The target is a PIN domain-containing protein from the Patescibacteria group: MKITLDSMLFIYLFEADERYLSQVNTLFERVEKGEDEAIISMITPLEVLSAPKLEGSAHLAAFENFFQKTPHLILVPVNWEVMQEAAKLRRKYQHLRTPDSIQIATALVGGSERFVTGDVGLSQLSPPPLPISQLEKN

The starting binder is a nanobody, numbered sequentially along its chain: EVQLVESGGGLVQPGGSLRLSCVGSGRTDNILAMGWYRQAPGQEPEFLARISLAGVIKYADSVKGRFTISRDLAKSTVYLQMDYLKPEDTAVYYCNALLVFSSDPAWGQGTQVTVSS

Folding the sequences together gives this model.
Amino acid sequence: MKITLDSMLFIYLFEADERYLSQVNTLFERVEKGEDEAIISMITPLEVLSAPKLEGSAHLAAFENFFQKTPHLILVPVNWEVMQEAAKLRRKYQHLRTPDSIQIATALVGGSERFVTGDVGLSQLSPPPLPISQLEKN
Amino acid sequence: EVQLVESGGGLVQPGGSLRLSCVGSGRTDNILAMGWYRQAPGQEPEFLARISLAGVIKYADSVKGRFTISRDLAKSTVYLQMDYLKPEDTAVYYCNALLVFSSDPAWGQGTQVTVSS
């Protein structure tokens, strides 16, 4: 299955967040095995790698390697087609913020069958732009 | 495959200090977090501390303020500084690593800590 994961899933993984770690690690295990293909916006590594505490640290290289070396994890640039779709989403869902519109647009353009998020607001978009799965708290 | 080897255990008097080390080897790029548990005879394993790849630290209430976890990511090594040790801290101390792509954590073989007057 082609899926898109928003930035929070990577943050939960790297923080080992007890609320979501089991669910998130299962998703990444499927991607690593090639059972799913993850279509990821380039703004995802931008958001994850922007934490100021990463400046000059070995943590930065570890996070970069995860994005660059995880098999079946496909990084998609914010090209003209993604931009047009994101703009269309923002016209349709006027409370939708730019980073979220790019994430969802990347899913649509990349042909993802599902968007996985930790954000209740995104899981409640009506009508949904594609199937959206929300992470559940433990 | 991740292998973990603990060191630094031993015998110490009450009020004393010890510093445990745990070195990871193998597929250390898969490590999401490293931490410490302990087990006294006849008891269930007790969580003590964990530090994630992102630097998020958690302590059990029982050791907060006396134990300090730290790490050296370049060496895939985690440390546990234990201060003001008490006889009830006597246990086998285990290093543990949470791994990406696996539901099963890695465990070391343990190091004995004995606090005795």

All structures and outcomes here are computed predictions, not laboratory measurements.

In which direction does L98M/S102L shift affinity for the target? Sharply downward, by prediction. Both positions lie in the binder's CDR3, where L98 grazes the target's A16 and L21, and the backbone of S102 hydrogen-bonds to the target's N25. The variant cannot be placed reliably on the target, so we have no new contacts to read and cannot divide the blame. The starting design remains the incumbent.

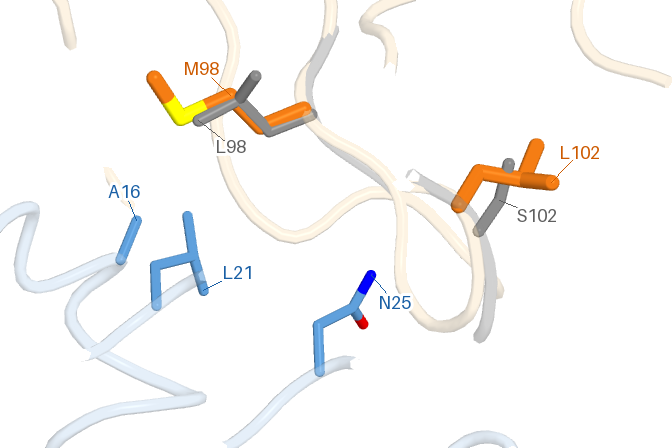
L98M/S102L near the target's A16, L21 and N25, with old side chains in gray, new ones in orange and target residues in blue. Here and below, any dashes link polar atoms that lie close in one sampled model; some don't hold up in repeat predictions, and the text doesn't count them.

Does L98K reduce the binder's affinity? Yes, it is predicted to. Leucine lightly touches the target's A16 and L21, whereas lysine brushes only L21 and finds no salt bridge. A charge beside these nonpolar residues may give up water without getting anything back. We keep L98.

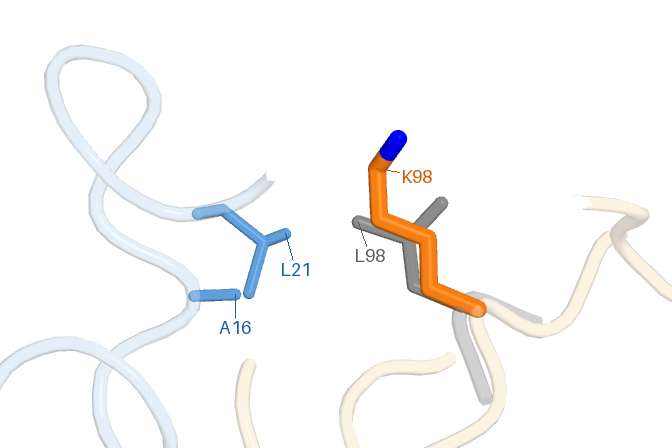
L98K with the target's A16 and L21.

If we make D29E, do we lose affinity? No, predicted affinity stays about the same. This CDR1 position has no lasting contact with the target as either aspartate or glutamate. Lengthening the side chain while keeping its charge seems to matter little here, and the incumbent stands.

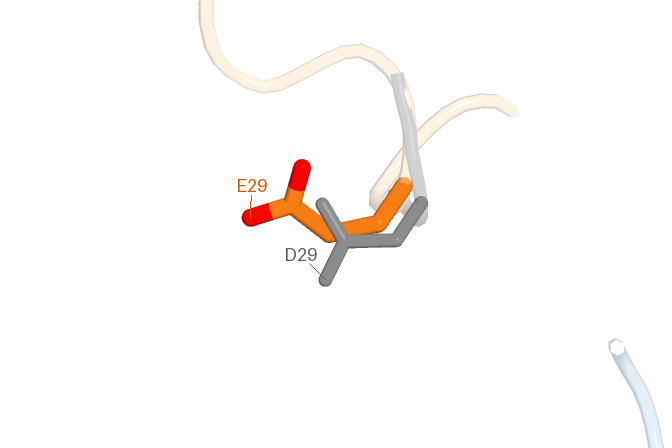
D29E, with no target residue near enough to be drawn.

Does the A54S variant enhance binding? No, it reduces predicted binding. In CDR2, the binder's A54 rests against the target's F14 and E15 and forms a backbone-to-backbone hydrogen bond with F14. Serine keeps all this and adds a hydrogen bond to the F14 backbone, so the contacts alone do not explain the loss. Perhaps that bond fails to repay the cost of stripping water from a hydroxyl. Alanine stays.

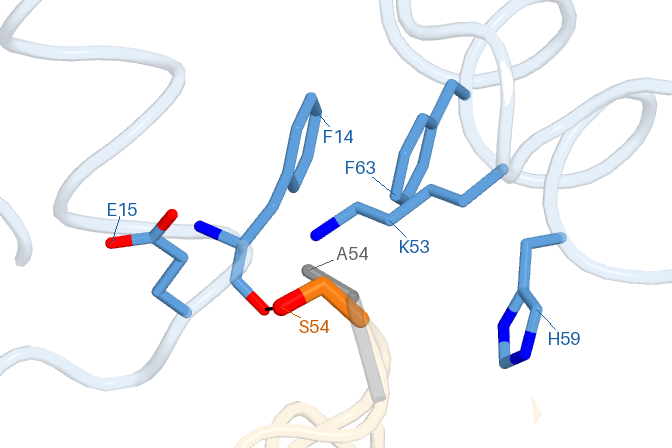
A54S among the target's F14, E15, K53, H59 and F63.

Would N30R strengthen the binder's grip? Yes, the modelled grip is stronger. The asparagine in CDR1 makes no consistent contact, but arginine forms a salt bridge with E32 on a target helix. Its length and positive charge plausibly let an idle position reach an acidic partner. The N30R design becomes the incumbent.

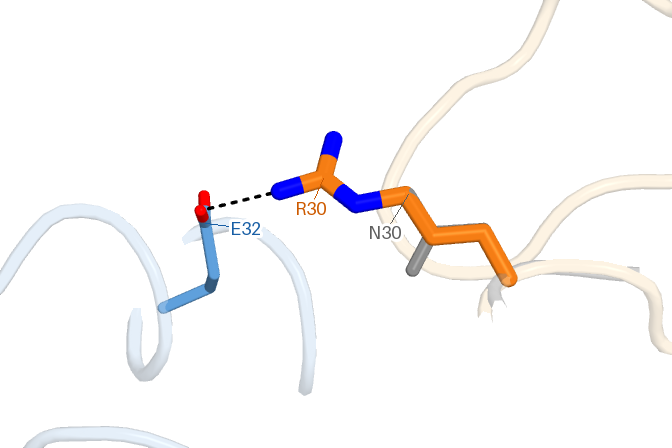
N30R with the target's E32.

Which way does S102Q/D104R move affinity? Upward, according to the prediction. In CDR3, Q102 keeps the backbone hydrogen bond that serine makes to the target's N25, and position 104 has no stable contact before or after. These contacts do not account for the gain. Trading a negative charge for a positive one might suit a site rich in glutamates, but we cannot credit either change separately. Both are carried forward.

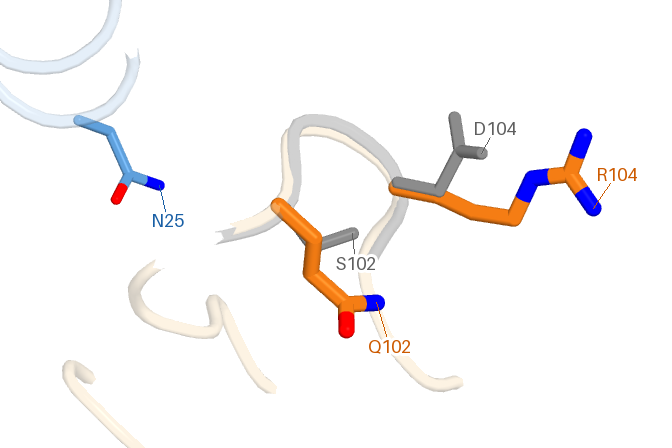
S102Q/D104R with the target's N25.

Does S52T/A54P lower affinity for the target? Yes, the predicted drop is large. In the incumbent's CDR2, S52 hydrogen-bonds to the backbone of the target's F14 and E15, and A54 makes its own backbone bond to F14. T52 and P54 still touch the target, but all these bonds disappear. The binder's L53 also loses its packing against F14, and V56 its packing against E15.

Proline has no backbone NH to donate, and threonine's extra methyl may misalign its hydroxyl. Either could disturb the loop, and we keep neither.

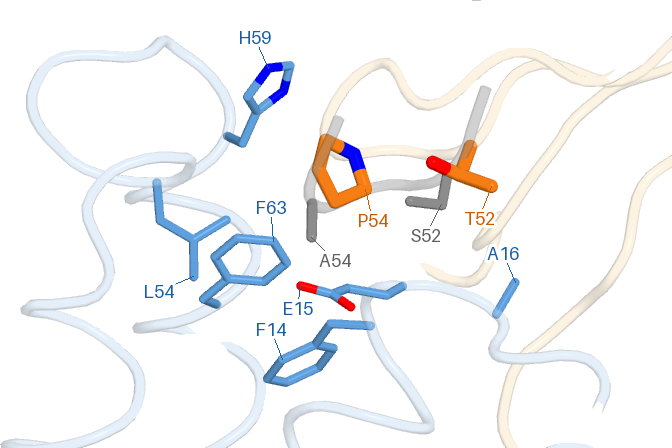
S52T/A54P among the target's F14, E15, A16, L54, H59 and F63.

If we make S52D, do we give up affinity? Yes, computed affinity falls steeply. Serine lies against the target's E15 and bonds to the backbone there and at F14, while the aspartate variant has no dependable bound structure. A likely reason is that aspartate cannot donate a hydrogen bond as the small hydroxyl can, and it brings a negative charge next to a glutamate. S52 stays.

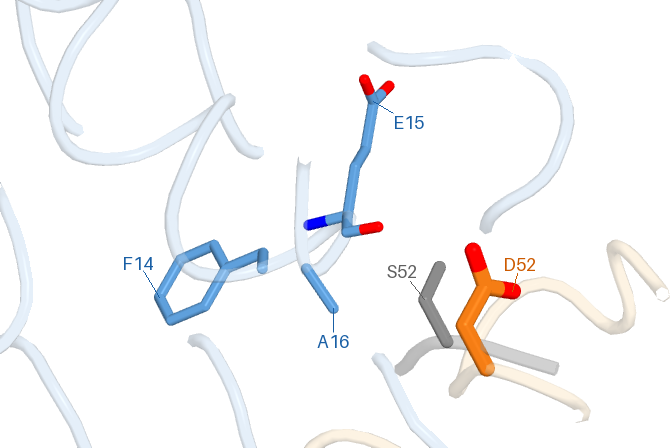
S52D with the target's F14, E15 and A16.

Does the S52M/L98W variant improve binding? No, predicted binding is far weaker, and no convincing complex emerges. Methionine removes the CDR2 hydroxyl that bonds to the target's backbone, while tryptophan puts a large ring where CDR3 only skims the target's A16 and L21. Lost bonds or crowding could each be responsible. The incumbent is unchanged.

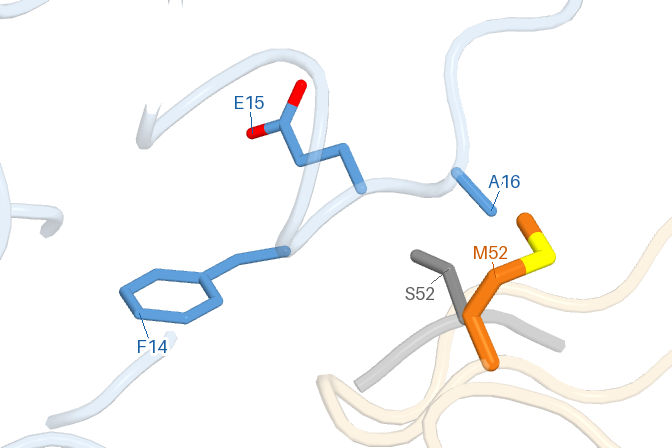
S52M with the target's F14, E15 and A16.

Would S52H/F101L tighten the grip? No, the grip is expected to weaken greatly. The incumbent's F101, in CDR3, nestles against the target's F28, E29, E32, F66 and T70, with its backbone bonded to N25. Leucine offers less surface for that patch, and histidine puts a ring in place of the small S52. The variant's placement is too uncertain to show new contacts, and with S52 changed too, we cannot say what F101L costs alone. Both changes are dropped.

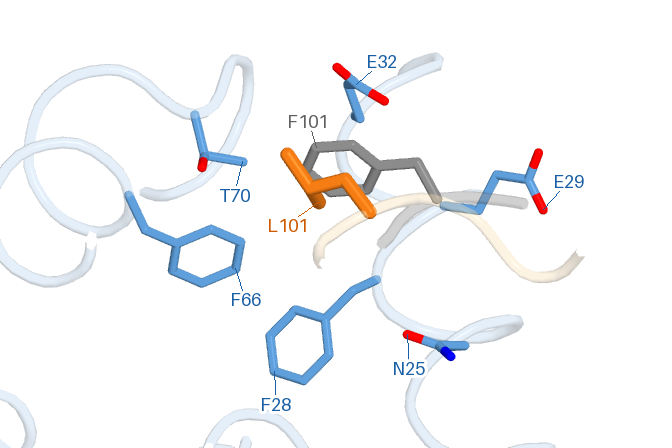
F101L with the target's N25, F28, E29, E32, F66 and T70.

In which direction does L32W push affinity? Far downward, in the prediction. The binder's L32, in CDR1, packs against the target's L13, and with tryptophan there is no trustworthy binding arrangement. Both side chains are hydrophobic, so size and shape are the likely problem: a rigid double ring may not fit where leucine does. We retain L32.

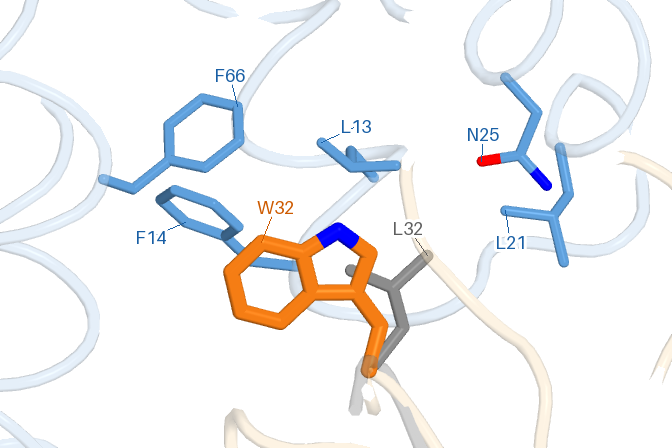
L32W among the target's L13, F14, L21, N25 and F66.

Does A54G reduce affinity? Yes, predicted affinity declines. Glycine preserves the backbone hydrogen bond to the target's F14 but loses alanine's packing against F14 and E15, and the binder's neighbouring L53 loses its contact with F14 too. A single methyl group appears to fill useful space and may also steady CDR2. Alanine is kept.

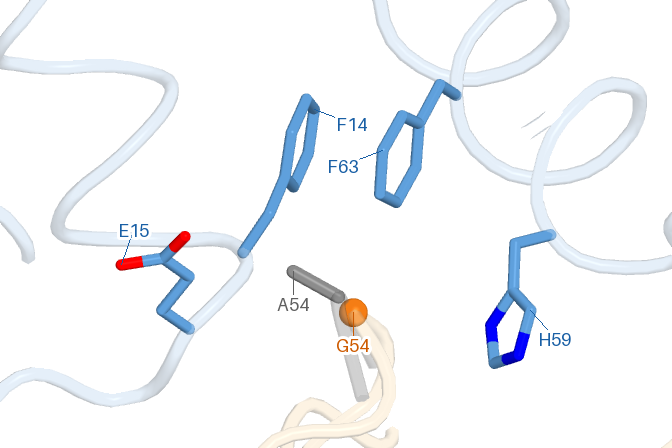
A54G with the target's F14, E15, H59 and F63.

If we make A54I/F101K, do we lose affinity? Yes, the predicted loss is severe, and the binder has no well-defined position on the target. Isoleucine may crowd the spot where alanine meets the target's F14 and E15. Lysine replaces an aromatic ring with a flexible, charged chain beside the target's F28 and F66, although E29 and E32 are also close. We cannot separate the two effects, and the incumbent stands.

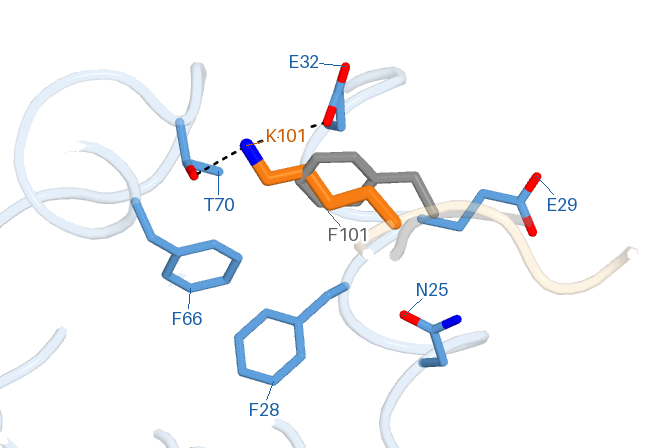
F101K with the target's N25, F28, E29, E32, F66 and T70.

Does the Q102T variant enhance binding? Yes, modelled binding improves. Threonine makes the same backbone hydrogen bond to the target's N25 as glutamine. The new contact appears elsewhere, as a salt bridge between the binder's framework residue R71 and the target's E55. The branched side chain might shape CDR3 so that the binder settles a little differently, but the local contacts do not show a cause. This design becomes the incumbent.

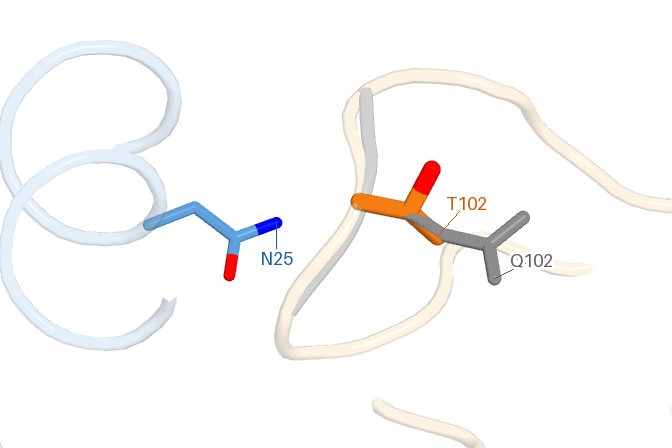
Q102T with the target's N25.

Would L53Y strengthen the binder's hold? No, the predicted hold is much weaker. In CDR2, L53 packs against the target's F14 and F63, and its backbone hydrogen-bonds to F14 and H59. Tyrosine lies against H59, A62 and F63 but loses both bonds and the F14 packing, and the bridge from the binder's R71 to E55 goes as well. The larger ring probably displaces the loop from F14. We keep leucine.

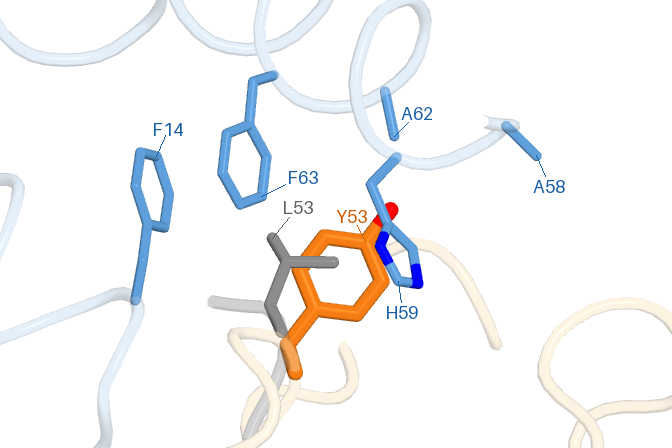
L53Y among the target's F14, A58, H59, A62 and F63.

The best design therefore carries N30R/S102T/D104R relative to the start. It is predicted to bind far better than the starting nanobody, and its interface is modelled with confidence.

Its sequence is: EVQLVESGGGLVQPGGSLRLSCVGSGRTDRILAMGWYRQAPGQEPEFLARISLAGVIKYADSVKGRFTISRDLAKSTVYLQMDYLKPEDTAVYYCNALLVFTSRPAWGQGTQVTVSS

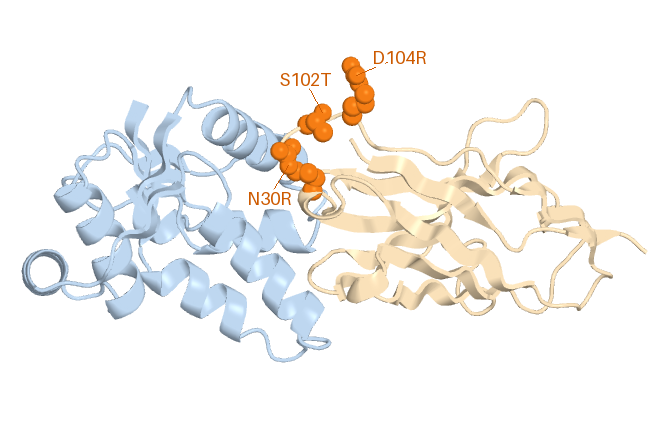
The final complex, with the target in pale blue, the binder in pale orange and the side chains that differ from the start as orange spheres.

What, then, does this target want from a binder? The predictions favor a closely fitted CDR2 against the target's F14 and E15, with a small hydroxyl at binder position 52, leucine at 53 and alanine at 54, their hydrogen bonds intact. They favor leucine over tryptophan at binder position 32, against the target's L13. In CDR3, the best design sets V100 against the target's L13 and F66 and spreads F101 over the patch around F28 and F66, though F101 is never changed alone. The backbone of binder residues 99, 101 and 102 holds the target's N25, and threonine is preferred to glutamine at 102.

Around this core, the predictions favor positive side chains that reach target glutamates: the binder's R30 to E32, R50 and K58 to E18, and R71 to E55. They argue against an unpaired charge at binder position 98, an acid at 52, large rings at 32 or 53, and either removing the methyl at 54 or adding a hydroxyl to it.